Minibinder design against a nuclease

Target nuclease: MNITRNLLHEWYHGGARTPADVQRLAQENLGLTLTAEKVKKILEDQIPLEQWYQTRIMAAIRQLYPEAFVRKIAAGVYSERGFPDVLVIIDGLYIGLEIKRPFLGKPTPLQLDTIEAIKRAGGTARVVCLPEEAVEAIEYATAGL

Starting binder: MSREQIELALEVIAILADRADRGQISPADASRVARYFVDAIREHGSDVDAIRRRFEAYLRATQ

Folding the sequences together gives this model.
Amino acid sequence: MNITRNLLHEWYHGGARTPADVQRLAQENLGLTLTAEKVKKILEDQIPLEQWYQTRIMAAIRQLYPEAFVRKIAAGVYSERGFPDVLVIIDGLYIGLEIKRPFLGKPTPLQLDTIEAIKRAGGTARVVCLPEEAVEAIEYATAGL
Amino acid sequence: MSREQIELALEVIAILADRADRGQISPADASRVARYFVDAIREHGSDVDAIRRRFEAYLRATQ
Repeated sequence: MNITRNLLHEWYHGGARTPADVQRLAQENLGLTLTAEKVKKILEDQIPLEQWYQTRIMAAIRQLYPEAFVRKIAAGVYSERGFPDVLVIIDGLYIGLEIKRPFLGKPTPLQLDTIEAIKRAGGTARVVCLPEEAVEAIEYATAGL
Repeated sequence: MSREQIELALEVIAILADRADRGQISPADASRVARYFVDAIREHGSDVDAIRRRFEAYLRATQ
């Protein structure tokens, strides 16, 4: 059995986060002994690029929160300063979502600093990969309204 | 929306997005059908199982 995109997403949903987690799960669930290099190649081949996740996340937010204002922040000055890729405003609340590929994507130090600055200002900001995580961020931000 | 309602809504959205990616329906139709089912989940979601059965029936009818 090959390690497919769908299987990798299932493992991510179950808590796997790193290439080492994938290596371990391949051994435990499939009996496959993979090198770290082979795991990385599988992930690079099977995991869609960031845009695929961004499109899915934005669609899910629009369907679940039809009153939300949702925009992709264009590449440029704001993205170079670490601003989250996707802006969400619901009931006057800011939610910034930095979209990354599961297993492979890492936020930059500047992105992490900006996320913390947004939080200090009273907003919500998170690194997310899958639509479920984006929904969790929105539900957290709107808790108590 | 409850956790169960959100989980079903996300499943509906994902399955329809996958069909659109495979060219089985247009992106516009995927969005329209997703809207219909998500609205039903929100308005009648005390019976999530009934809406799941309706979605499963839709999937069978449109294979």

All structures and binding outcomes here came from computed predictions, and none was measured.

1. The binder with P27E was predicted to outbind the starting design. Position 27 lay in the binder's second helix, where neither proline nor glutamate kept a consistent contact with the target, and binder V38 lost its packing against target Q63. The contacts therefore did not explain the gain. This candidate became the working design.

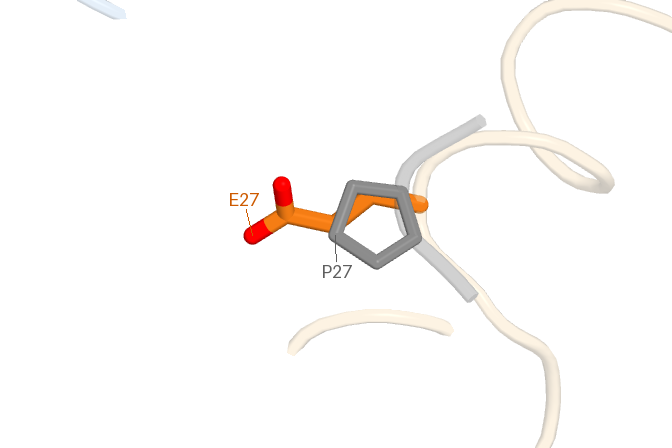
Close-up of P27E, with the old side chain in gray and the new one in orange; target residues, blue where shown, were too distant to draw. The close-ups each come from a single predicted structure, whose polar contacts are dashed; the text follows the consensus of the predictions, so the two can differ.

2. Predicted affinity following A14G turned out essentially unchanged. In the binder's first helix, A14 had only grazed target R56, and glycine gave up that touch. Binder L10, I13 and A34 gained packing against target P131, A59 and Q63, respectively, while binder I6 lost contact with target E139. The alanine methyl group seemed dispensable, and the working design stayed as it was.

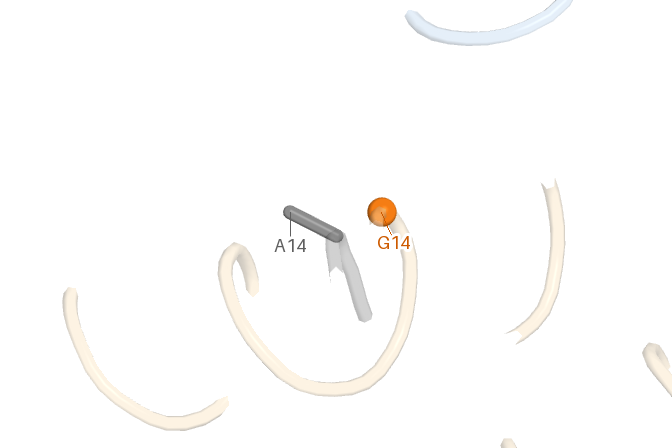
Close-up of A14G, with no target residue near enough to draw.

3. S2N/A14G/A17Y was computed to be favorable for binding. In the first helix, binder A17 had rested against target R56 alone, whereas tyrosine lay across target T55, R56 and A59 and formed a backbone hydrogen bond with R56. Neither N2, in a binder loop, nor G14 held a lasting contact. Binder L10 gained packing against target P131, as did binder A34 and V38 against target Q63, while binder I6 lost target E139. A broad aromatic ring plausibly covered the target helix better than a methyl group, but A17Y was never tested alone, so the gain belonged to the set. All three changes joined P27E in the working design.

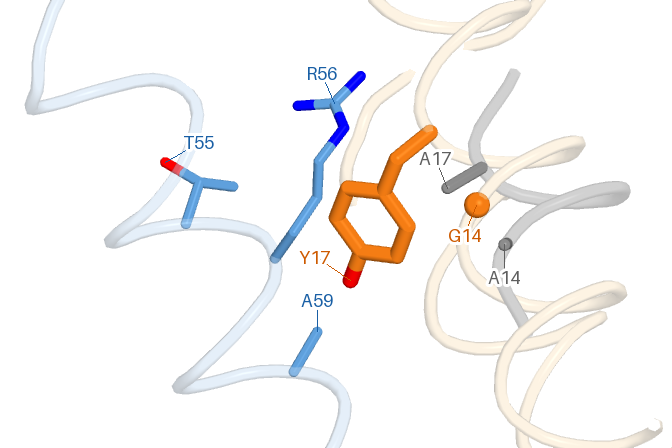
Close-up of A17Y and A14G with target T55, R56 and A59.

4. The binder with E7S roughly matched the working design in predicted binding. This first-helix position did not engage the target with either side chain, so removing its charge apparently cost the interface little. The change was not kept.

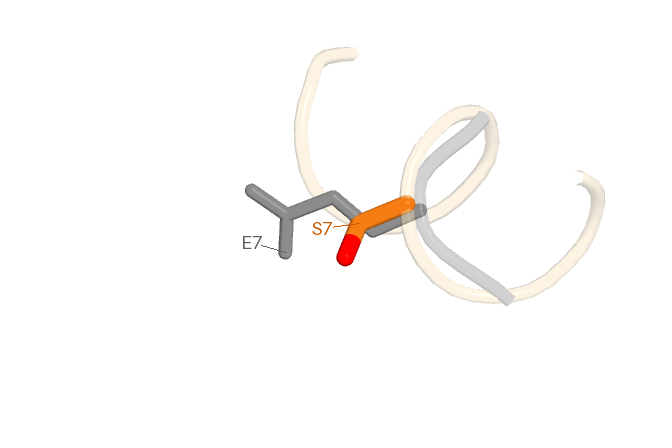
Close-up of E7S, with no target residue within drawing range.

5. Modelled affinity following S26T/S31A/A50P remained about the same. Binder positions 26, in a loop, and 50, in the third helix, had no regular target partner before or after. In the second helix, A31 kept the hydrogen bond that S31 had made to target Q63. That bond used the binder's backbone, which probably explained why the serine hydroxyl could be spared. None of these changes was carried forward.

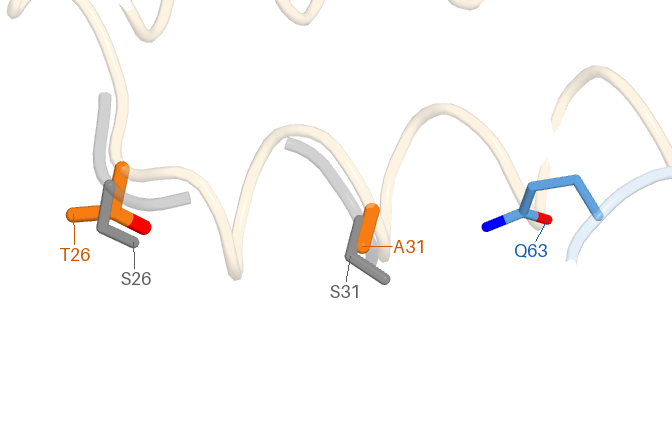
Close-up of S31A and S26T with target Q63.

6. E56Q was predicted to be about neutral for binding. Binder position 56 sat in the third helix, and neither the acid nor its uncharged amide counterpart held on to the target. The working design retained glutamate.

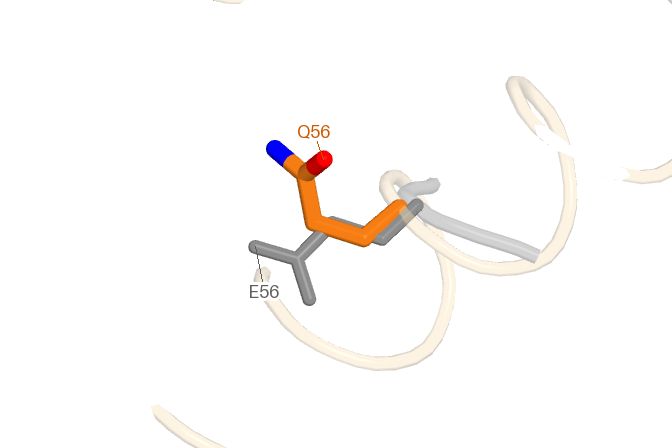
Close-up of the binder's E56Q, with no target residue close enough to appear.

7. The binder with R22D was expected to bind about as well as the working design. The change reversed a charge in the first helix, right beside binder D21, which paired with target R56. Position 22 itself had no persistent partner in either form, a likely reason for its tolerance. The change was set aside.

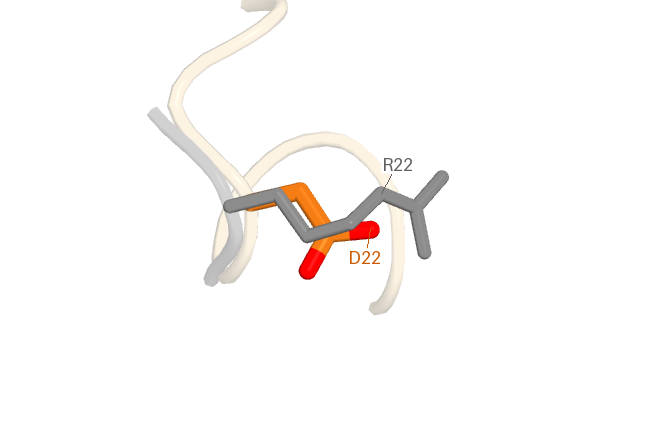
Close-up of R22D, with the target too distant to draw.

8. Computed affinity following S46P was little changed. Proline restricts the backbone, but this binder loop position stayed clear of the interface and appeared to accommodate it. The working design kept serine.

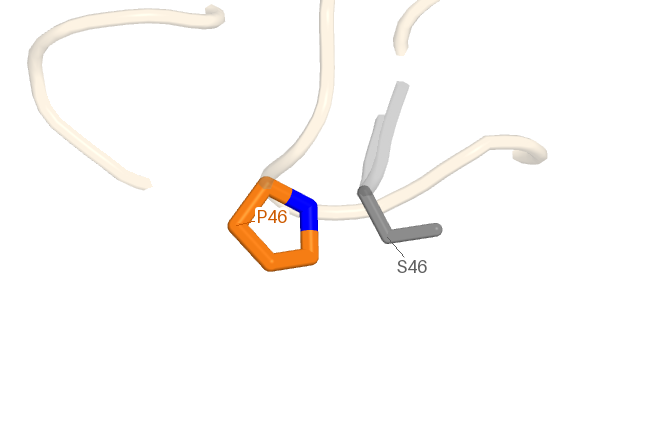
Close-up of S46P, with no target residue near enough to show.

9. D18T/R35Y/R42V was predicted to be strongly unfavorable for binding. In the working design, D18 in the first helix formed salt bridges with target R5 and R56. In the binder's second helix, R35 bonded through its backbone to target Q63, and R42 donated hydrogen bonds to the backbone of target Q63 and L64. The candidate could not be placed reliably on the target, leaving its new contacts unknown. Threonine lacks the charge for those salt bridges and valine has no side-chain donor, so either loss could have contributed. The set was dropped.

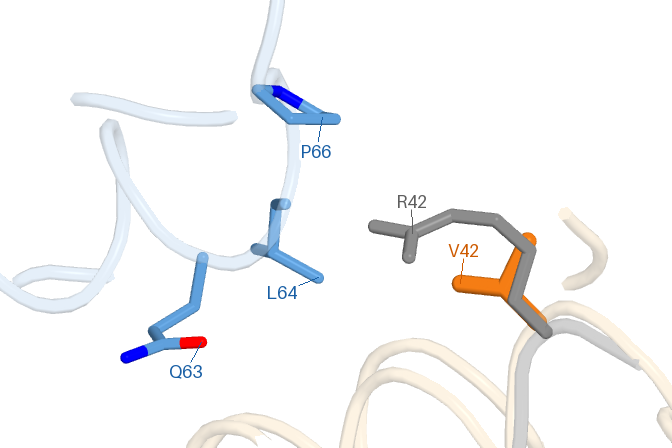
Close-up of R42V, overlaid on the working design's pose, with target Q63, L64 and P66.

10. The binder with E27P underperformed the working design in predicted binding. Restoring the original proline removed a glancing contact between binder E27 and target T55, while binder R35 gained packing against target Q63. The result agreed with candidate 1, although such small contact differences hardly accounted for it. Glutamate may have acted through longer-range electrostatics or the local shape of the second helix. E27 stayed.

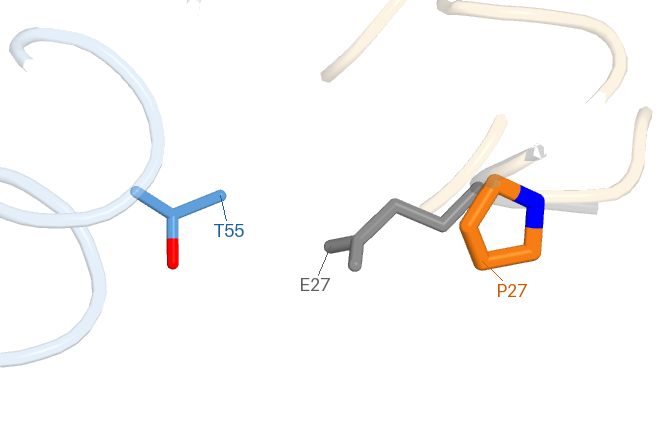
Close-up of E27P with target T55.

11. Predicted affinity following Y17D/R35L/R42W turned out far lower. No dependable bound arrangement emerged, so only the old contacts offered clues. Aspartate removed the binder ring that had covered target T55, R56 and A59, and a rigid tryptophan was probably a poor substitute for the flexible arginine that had reached the backbone of target Q63 and L64. Binder R35 had bonded only through its main chain. The individual effects could not be separated, and none of the changes was kept.

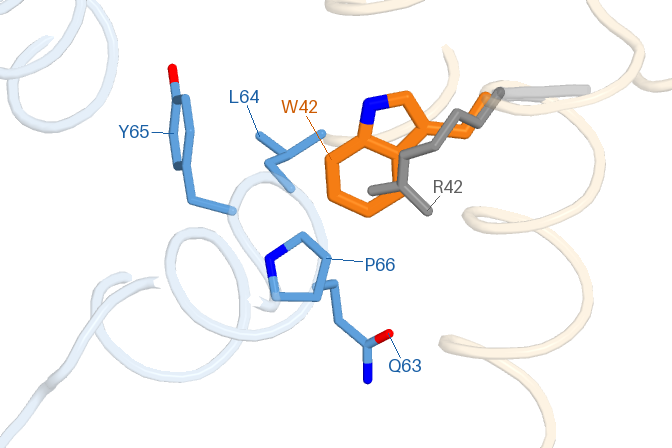
Close-up of R42W, superimposed on the working design's pose, with target Q63, L64, Y65 and P66.

12. I13Y/D18T/R42I was modelled as highly unfavorable for binding. Binder I13, in the first helix, had nestled against target A60 and Q63, where a larger, more polar tyrosine might have fitted poorly. The other changes removed the acid that paired with target R5 and R56 and the donor to the backbone of target Q63 and L64. These explanations remained tentative because the candidate's position on the target was uncertain. The working design was retained.

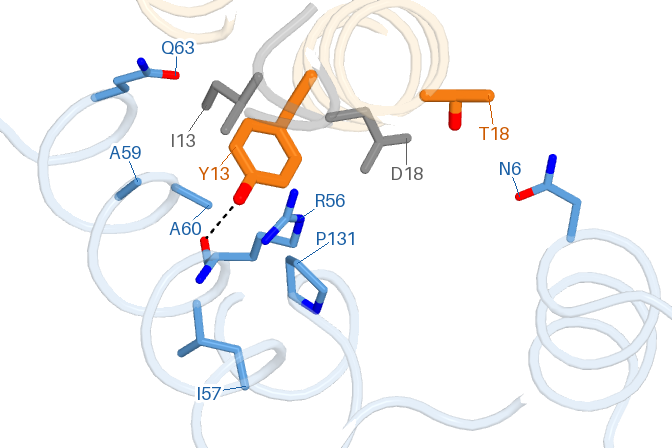
Close-up of I13Y and D18T with nearby target residues, including R56, A59, A60 and Q63.

13. The binder with Y17W/R35N/V38H was predicted to fall far short of the working design. It too lacked a trustworthy placement. Tryptophan kept binder position 17 aromatic but may have been too bulky for the tyrosine's site on target T55, R56 and A59. In the second helix, histidine put a polar ring where binder V38 had leaned on target Q63, also the partner of the binder's R35 backbone. Keeping binder D18 and R42 was evidently not sufficient, and the candidate was discarded.

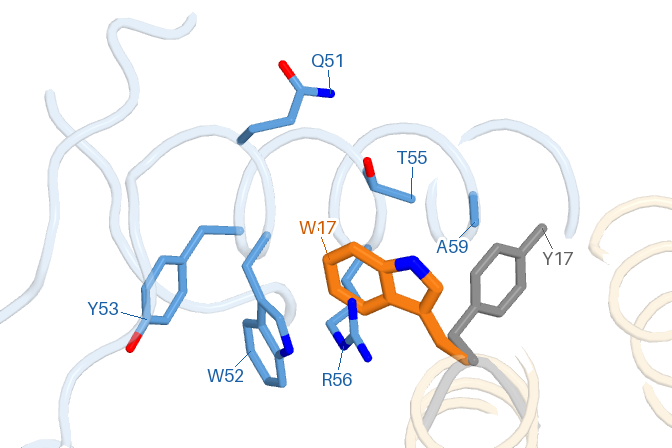
Close-up of Y17W, placed on the working design's pose, with target residues including W52, T55, R56 and A59.

14. Computed affinity following I13F/V38A/R42T came out much lower. Binder F13 reached target R56 and A59 as well as A60 and Q63, but binder Y17 lost its packing against target T55 and R56, suggesting that the rings competed for the same surface. Binder A38 only brushed target Q63, and T42 lost the arginine's hydrogen bonds to the target backbone. Elsewhere, binder I6 traded target V135 for E139, binder A9 met target L64, and binder D21 gained a salt bridge with target R5. The new contacts apparently did not make up for those lost, and the changes were not adopted.

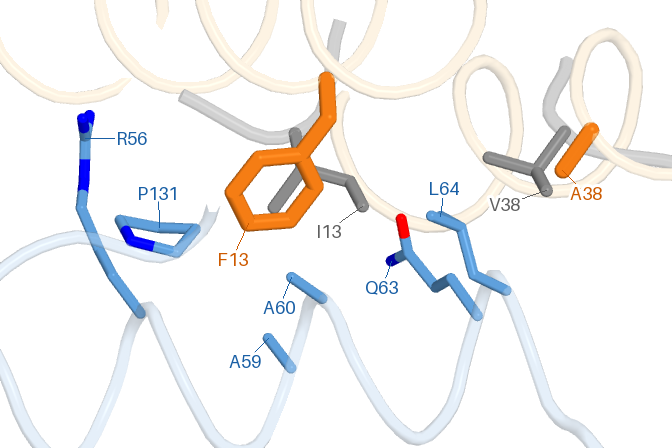
Close-up of I13F and V38A with target R56, A59, A60, Q63, L64 and P131.

15. E4K was close to neutral for predicted binding. This charge reversal lay early in the binder's first helix, where neither side chain had a sustained interaction with the target. The working design kept E4.

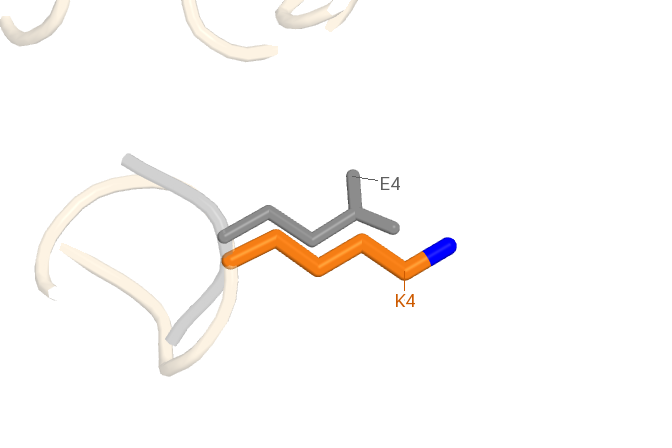
Close-up of E4K, with no target residue in drawing range.

16. The binder with D21E/A34Q/R42M was predicted to underperform the working design by a wide margin. Binder E21 preserved the hydrogen bond to target W52 and the salt bridge with target R56, and Q34 in the second helix added a hydrogen bond to its packing against target Q63. Binder M42, however, merely skimmed target L64 and could not replace the arginine's hydrogen bonds. Binder Y17 also lost its backbone bond to target R56, and binder D18 its salt bridge with target R5. Binder M1 and I13 gained packing against target Y65 and A59, respectively, and binder R35 bonded to the backbone of target Q63. The lost polar interactions plausibly outweighed these additions, and the set was left behind.

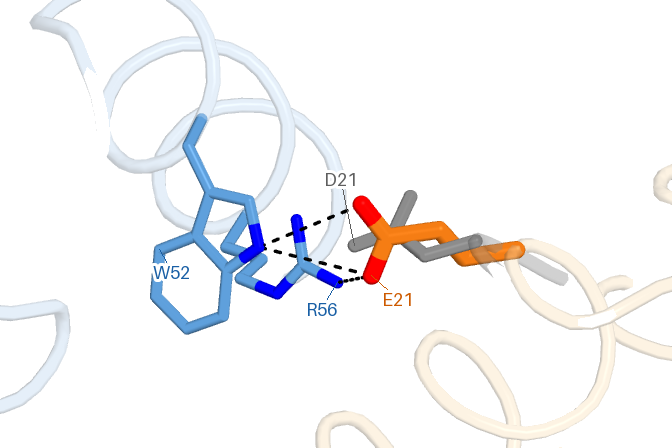
Close-up of D21E with target W52 and R56.

17. Expected affinity following R35E was about unchanged. The backbone hydrogen bond from binder position 35 to target Q63 gave way to a faint touch. Tolerance of even a charge reversal suggested that this arginine mattered little, and that the accompanying changes were likelier causes of the losses in candidates 9, 11 and 13. R35 remained in the working design.

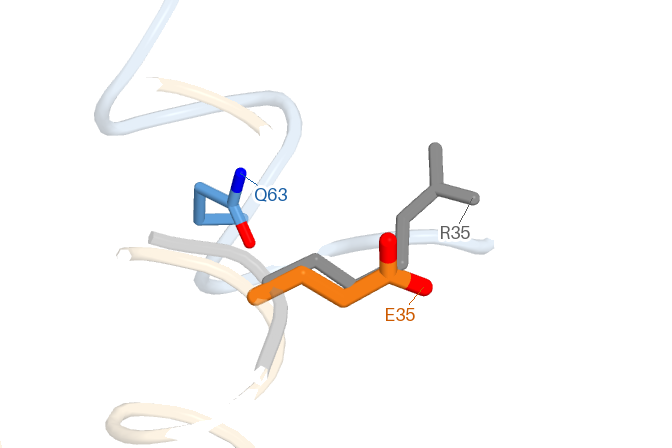
Close-up of R35E with target Q63.

18. D18P/V38L/R42D was computed to be very unfavorable for binding. The modelling settled on no reliable complex. Proline removed the charge that paired with target R5 and R56 and could have distorted the binder's first helix. Leucine added bulk beside target Q63, and aspartate could not donate the arginine's hydrogen bonds to the target backbone. Any of these might have contributed, and none was carried forward.

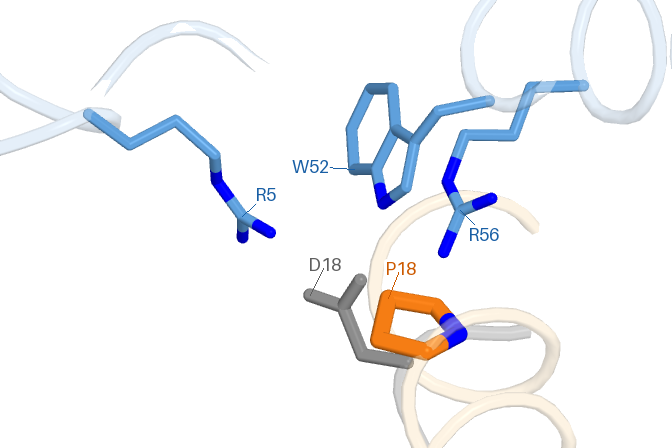
Close-up of D18P, overlaid on the working design's pose, with target R5, W52 and R56.

19. The binder with L10M/I13F/D21V was predicted to bind far more weakly than the working design. All three changes lay in the first helix. M10 kept the leucine's contacts with target L64, P131, E132 and V135, and F13 added target A59, but V21 lost the hydrogen bond to target W52 and the salt bridge with target R56. The binder shifted: its M1 moved from target L64 to E139, its I6 met target E136, and its Y17 lost both packing against target T55 and the backbone bond to target R56. Loss of the acidic anchor, crowding by phenylalanine or both may have driven the shift. The candidate was not kept.

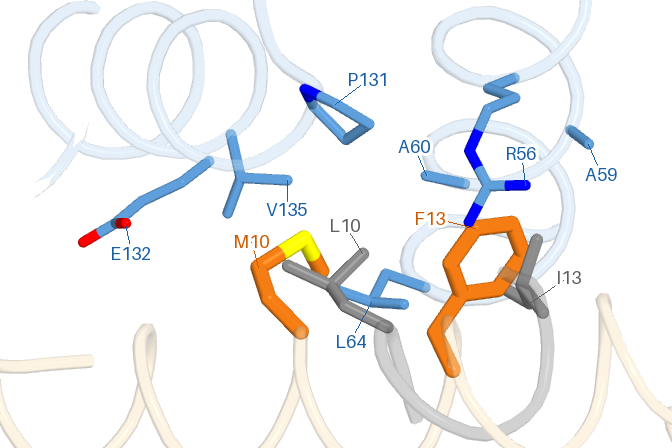
Close-up of L10M and I13F with target R56, A59, A60, L64, P131, E132 and V135.

The best design overall was candidate 3, which carried S2N/A14G/A17Y/P27E and was predicted to bind far better than the starting binder.

Final sequence: MNREQIELALEVIGILYDRADRGQISEADASRVARYFVDAIREHGSDVDAIRRRFEAYLRATQ

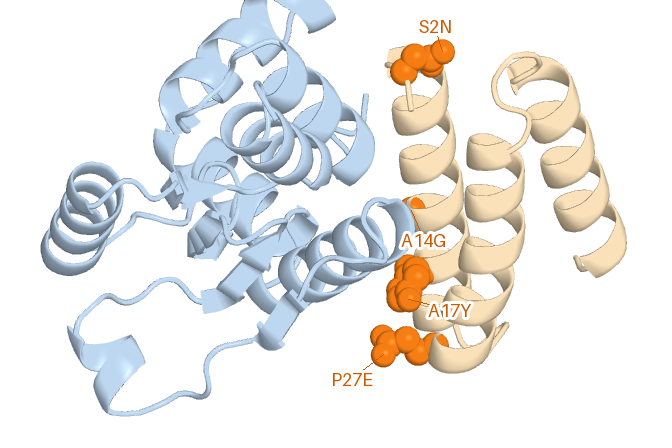
The whole final complex, with the target in pale blue, the binder in pale orange and the side chains that differ from the start as orange spheres.

The predictions favored a binder whose first helix combined nonpolar packing with acidic anchors. Binder I6, L10 and I13 supplied aliphatic side chains for the target surface formed by A60, Q63, L64, P131, E132 and V135, with binder M1 also resting on target L64. Tyrosine at binder position 17 covered target T55, R56 and A59. Binder D18 and D21 offered negative charge to target R56, with D18 also reaching target R5 and D21 target W52. On the binder's second helix, the favored pattern was compact A34 and V38 against target Q63, arginine at position 42 to bond with the backbone of target Q63 and L64, and glutamate rather than proline at position 27, a preference the contacts left unexplained.

The predictions disfavored sets of changes that removed the acid at binder position 18 or 21, put an aromatic ring at 13, or replaced Y17, V38 or R42. Every candidate lacking R42 fared far worse, but all of these substitutions came in combinations, so their individual costs remained uncertain. Binder positions 31 and 35 tolerated alanine and glutamate, respectively, and changes away from the interface mostly made little difference. Above all, the predictions favored keeping the polar anchors and the packing between them intact together, since extra contacts elsewhere did not compensate when that arrangement was disturbed.